# Side-chain requirements of a minibinder for a YncE family protein

An exposed β-strand beside a largely nonpolar surface poses a twofold chemical problem: a binder must satisfy backbone hydrogen-bonding groups while fitting its side chains against the neighbouring hydrophobic ones. Here that site belongs to a YncE family protein from Pseudonocardiaceae.

Target sequence: MVDVRKNSLTVYDVPRRQRLAEMPAGDGTTHVIAGSRGRLLVADTEGDAITIFGLDPEPRMLDRLSLPGSPYGISYDDARDRLWVTLTATNEVVAIDFSGAAPRVAIRLPTIRQPNTVAVNSATGRIFVASPNEGALQLIDP

Starting minibinder, 79 residues: DDDIEDAIFDFFGKHGKVDVKKDDGNITFYFKNDDDDSPLKIFLKLLKLLKKINRKLGDSDEEVINAFAQNLLVFLLRQ

The binder's second strand pairs with target G135, L137 and L139, while its second and third helices lie across a surface that includes target T117, A119, F128 and P132. All structures and binding changes described here are computed, not measured. Each variant is built on, and compared with, the best design so far, called the baseline. Because substitutions arrive in groups, their individual effects can only be inferred.

1. L50F, L57M and E63L alter two binder leucines resting on target F128 and R126, and a glutamate hydrogen-bonded to target S122. On this prediction, they would make binding much weaker. F50 and M57 add contacts with target L137 and L139, but L63 leaves the interface and binder V64 loses target A119 and F128. The lost hydrogen bonds and disturbed packing may outweigh the gains.

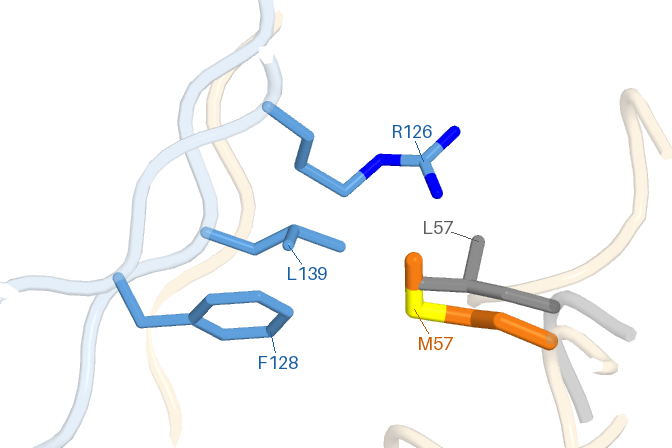
L57M beside target R126, F128 and L139, with the old side chain gray, the new one orange and target residues blue. Dashes in these pictures mark polar contacts in a single prediction; the text goes by what most predictions agree on, which may be fewer bonds.

2. F29L and F31Y change strand residues paired with target L137 and G135, while V74Y replaces a valine against target H31. Applied to this binder, the set is predicted to be detrimental to binding. Both backbone bonds survive and Y74 reaches target V4, but binder L46 and I53 lose target P132 and L137, respectively. The strand side chains may help position the second helix.

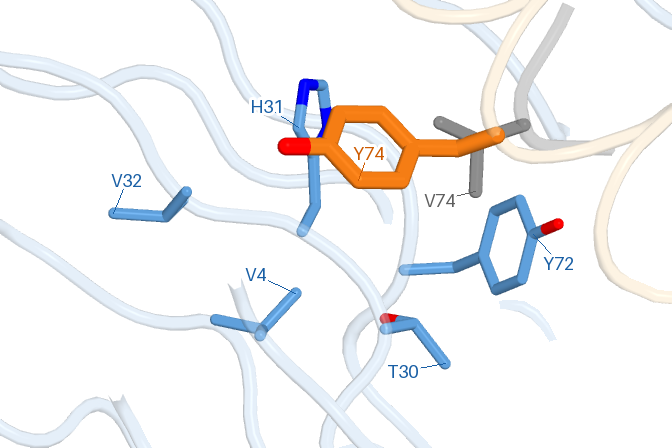
V74Y with target V4, T30, H31 and Y72.

3. I53V, E63T, V64L and N71S affect binder residues that meet, respectively, target L137, S122, the A119/F128 patch and the backbone of I74 and V118. When they are modelled, the complex is destabilized. L64 keeps its neighbours and adds target V120, but T63 and S71 lose their predecessors' hydrogen bonds. Although still polar, these side chains are probably too short to reach.

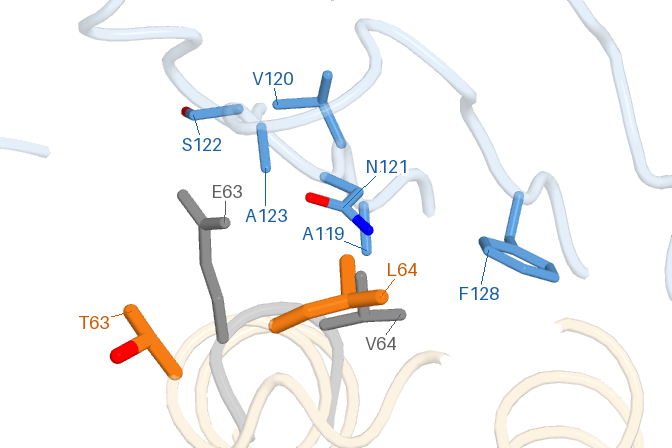
V64L and E63T near target A119, V120, N121, S122 and F128.

4. E5Q neutralizes a binder charge near target D141, while F31E and L49Q replace hydrophobic residues against target G135 and L137. For this variant, binding probably deteriorates sharply. No reliable bound arrangement emerges, so new contacts cannot be assigned. Burying two polar groups may cost more than any relief of charge repulsion returns.

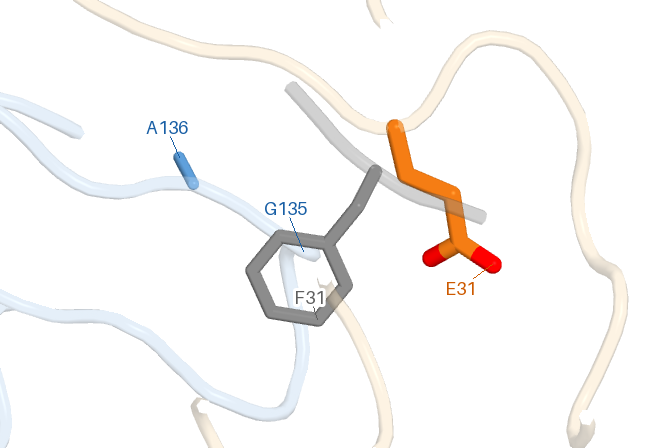
F31E with target G135 and A136.

5. T28I replaces a threonine hydrogen-bonded to target Q138, and P39L and F43A change second-helix residues with no persistent target contact. On this prediction, the substitutions would make binding stronger, and all three enter the baseline. I28 lies against target I112 and Q138, L39 reaches target P132 and N133, and A43 stays out of contact. Binder N26 now hydrogen-bonds to target Q138, and binder G25 pairs with target D141. Added nonpolar contact and longer strand pairing plausibly account for the gain.

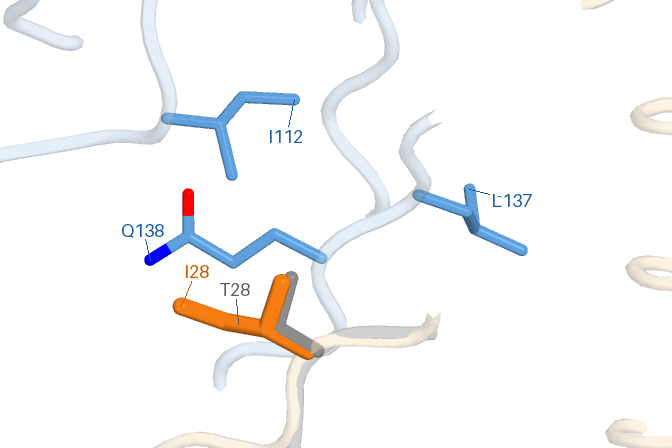
T28I beside target I112, L137 and Q138.

6. D59A, L72A and R78Q replace the binder's salt bridge to target R126, a leucine on target T117 and P132, and an arginine bonded to the backbone of target T29. The combination is predicted to be strongly detrimental to binding. None of the new side chains holds a target contact, suggesting that at least one of these anchors matters.

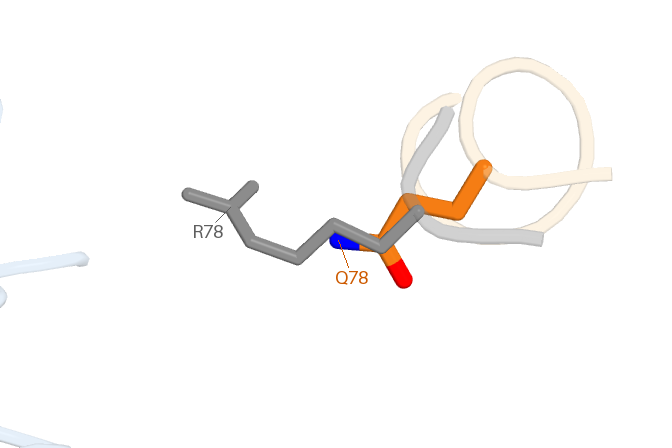
R78Q, with the old binder laid onto the new pose and no target residue close enough to draw.

7. F31E, L46F and R78Q alter the strand residue paired with target G135, a leucine among target P132, A136 and L137, and the arginine at target T29 and T30. In the model, the complex is greatly destabilized. The binder cannot be placed with confidence, so contacts offer no explanation. F31E is shared with variant 4, which casts suspicion on that charge without isolating it.

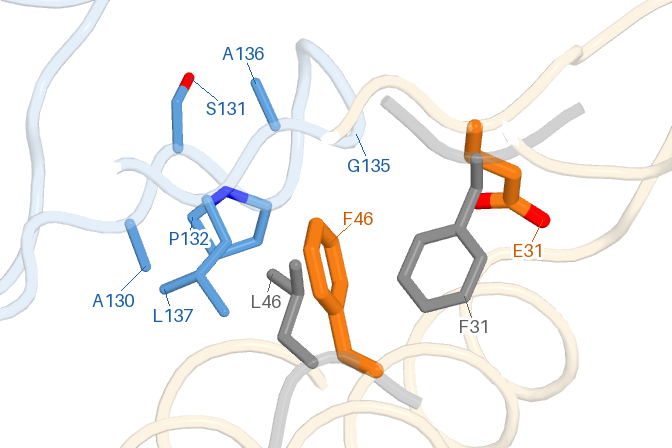
L46F and F31E near target A130, P132, G135, A136 and L137.

8. G25N and N26Q change residues bonded to target D141 and Q138, while N71M replaces the amide bonded to the backbone of target I74 and V118. Predicted binding deteriorates greatly. The bonds at binder positions 25 and 26 persist, but M71 only rests against target T117, and the binder shifts. Methionine cannot reproduce the amide's hydrogen bonds, which may hold the third helix in place.

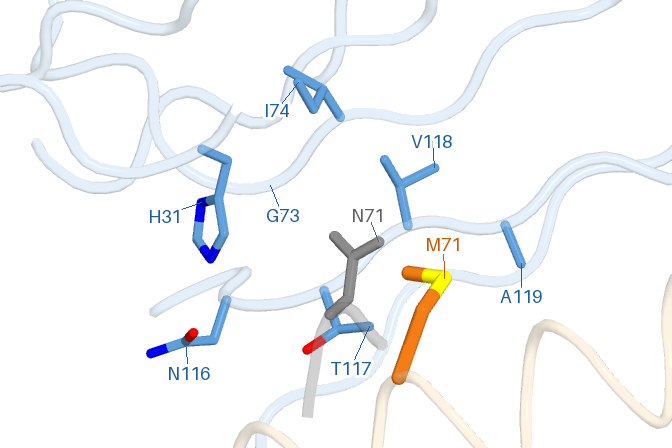
N71M among target H31, I74, T117 and V118.

9. L39R and L50Q replace leucines on target P132/N133 and F128, and N71Q lengthens the backbone-binding amide by one methylene. On this prediction, they would make binding far weaker. The binder moves, Q50 loses contact, R39 only grazes target N133, and Q71 brushes target T117 and V118 without the former bonds. Both nonpolar coverage and the amide's exact reach may matter.

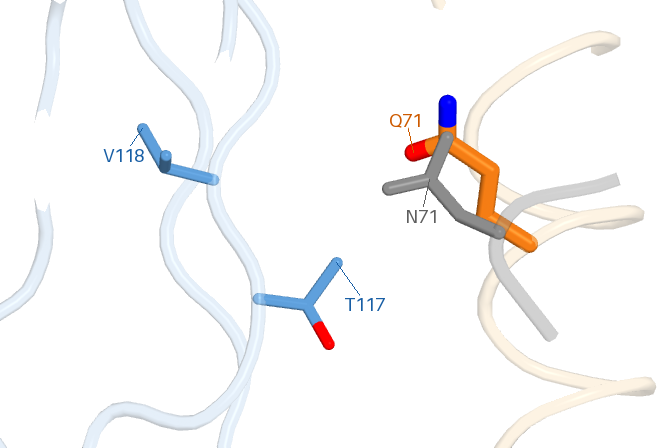
N71Q with target T117 and V118, the old binder laid onto the new pose.

10. I27E, I28V, L50F and V64E alter binder side chains lying on target L139, I112/Q138, F128 and N121/F128, respectively. Together they are predicted to be highly detrimental to binding. V28 and F50 retain their partners, but E27 keeps only its backbone bond and E64 loses target F128. Carboxylates are costly to strip of water and probably suit these nonpolar patches poorly.

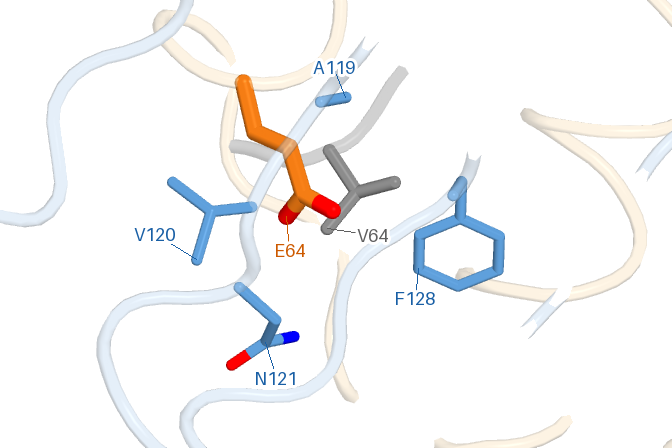
V64E beside target A119, V120, N121 and F128.

11. D59W and E63L replace the binder's polar partners for target R126 and S122, while V74E and F75T change residues covering target T30/H31 and Y72/N116/P132. When this set is modelled, the complex is severely destabilized. W59 finds target N121 and F128, but L63 and T75 disengage, and E74 merely skims target Y72. The tryptophan apparently cannot compensate for losing the salt bridge and contacts along the third helix.

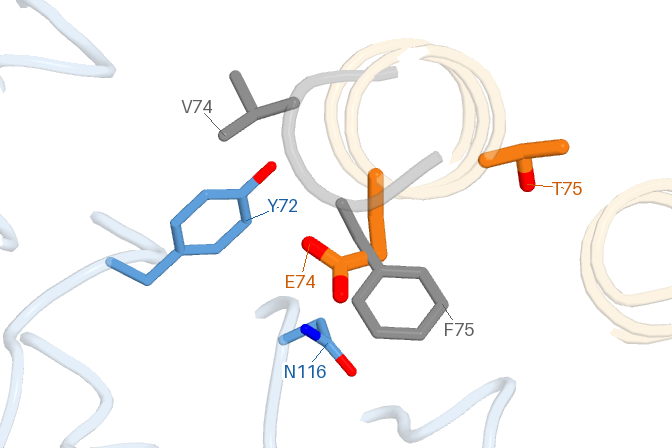
F75T and V74E with target Y72 and N116, the old binder laid onto the new pose.

12. I27Y, L39Y, N54W and N71F put aromatic rings where the binder meets target L139, P132/N133, F128 and the I74/V118 backbone. For this variant, binding probably deteriorates drastically. No dependable pose is found, leaving the cause uncertain, although crowding and removal of the N71 amide are both plausible.

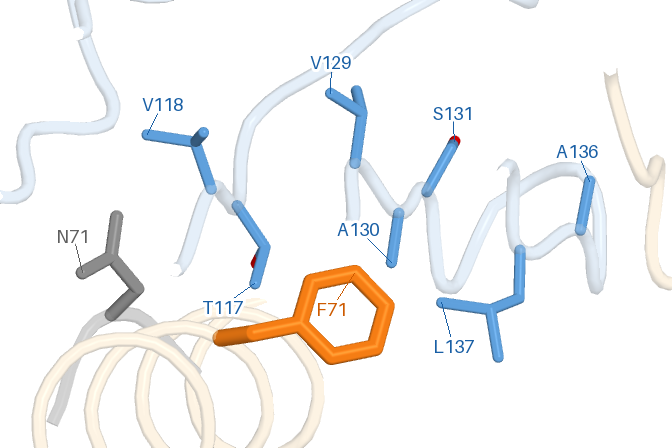
N71F near target T117, V118, A130 and L137, the variant laid onto the earlier design's pose.

13. F9Y and N33Q change binder residues without stable target contacts, F31L alters the residue paired with target G135, and A67R replaces an alanine on target A119. On this prediction, they would make binding stronger, and all four join the baseline. R67 extends across target I33, S75 and A119, while L31 adds packing to its bond with target G135. Q33 scarcely reaches the target, and Y9 remains apart. Arginine forms no salt bridge here, so any contribution probably comes from the surface its long side chain covers.

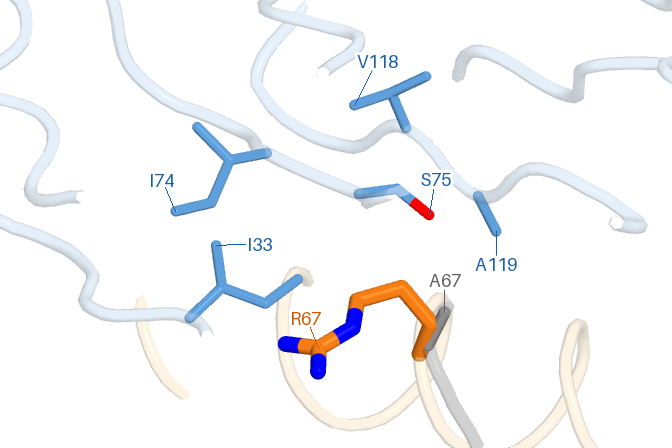
A67R with target I33, I74, S75, V118 and A119.

14. G25A and F29Y change residues paired with target D141 and L137, and L46I reshapes a side chain on target P132 and A136. Applied to the new baseline, they are predicted to be very detrimental to binding. Both backbone bonds remain, but Y29 loses its packing against target L137, and I46 contacts that residue in place of its former partners. Branching nearer the backbone may spoil the fit at position 46, and the added hydroxyl may be unwelcome at 29.

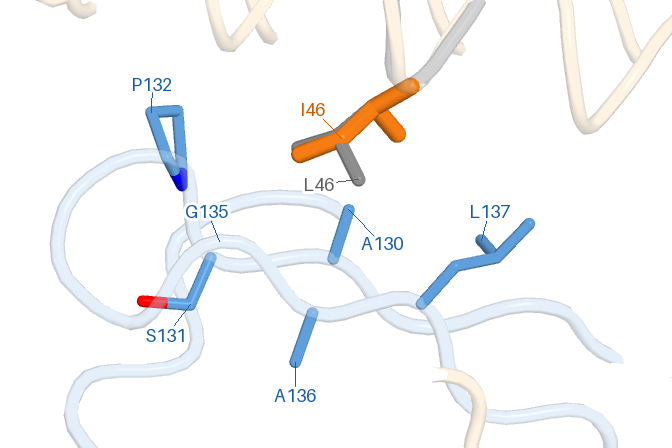
L46I among target A130, P132, A136 and L137.

15. I27M, L39M, L57V and D59E exchange binder residues that contact target L139, P132/N133, R126/F128 and R126, respectively. The modelled complex is greatly destabilized. M39 keeps its partners, but M27 retains only its backbone bond, and V57 and E59 lose touch with the target. The salt bridge disappears although the charge is conserved, suggesting that length and shape matter alongside chemical class.

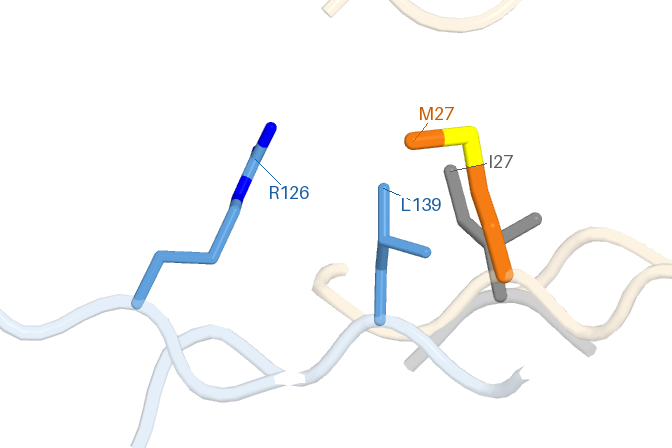
I27M beside target R126 and L139.

16. I42V shortens a side chain on target P132, F68I replaces a ring spanning target T117, A119, F128, A130 and L137, and L73D changes a residue outside the interface. For this variant, binding probably deteriorates. V42 keeps its contact and D73 makes none, while I68 no longer reaches target F128, A130 or L137. Poorer filling of this central patch is a likely cause, though D73 could also unsettle the binder's fold.

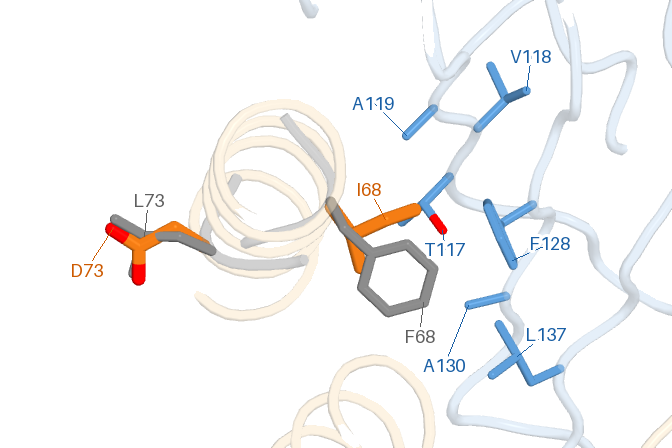
F68I and L73D with target T117, A119, F128, A130 and L137.

The best design overall is variant 13, which carries F9Y, T28I, F31L, N33Q, P39L, F43A and A67R. Its interface is modelled with confidence, and it is predicted to bind better than the starting design.

Final sequence: DDDIEDAIYDFFGKHGKVDVKKDDGNIIFYLKQDDDDSLLKIALKLLKLLKKINRKLGDSDEEVINRFAQNLLVFLLRQ

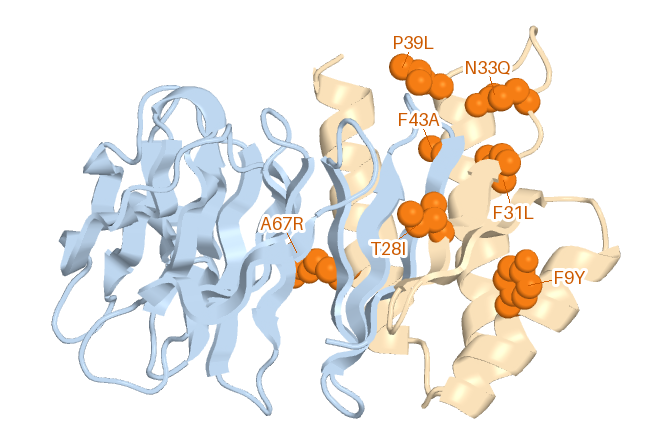
The final complex, with the target pale blue, the binder pale orange and side chains that differ from the start as orange spheres.

The predictions favor a binder whose backbone at positions 25, 27, 29 and 31 pairs with the target's exposed strand, supported by nonpolar I27, I28, F29 and L31. On the binder's helices, they favor closely fitted hydrophobic residues: L39, L46, L72 and F75 around target P132, and L50, L57, V64 and aromatic F68 around target F128, with a long side chain at 67 reaching target I33.

The preferred polar residues appear to need exact reach: binder N71 to the backbone of target I74 and V118, binder D59 to target R126, binder E63 to target S122, and binder R78 to the backbone of target T29. As far as grouped substitutions can show, the predictions argue against replacing these anchors, placing acids at binder positions 27, 31 or 64, or changing the shape of the leucines at 46 and 50.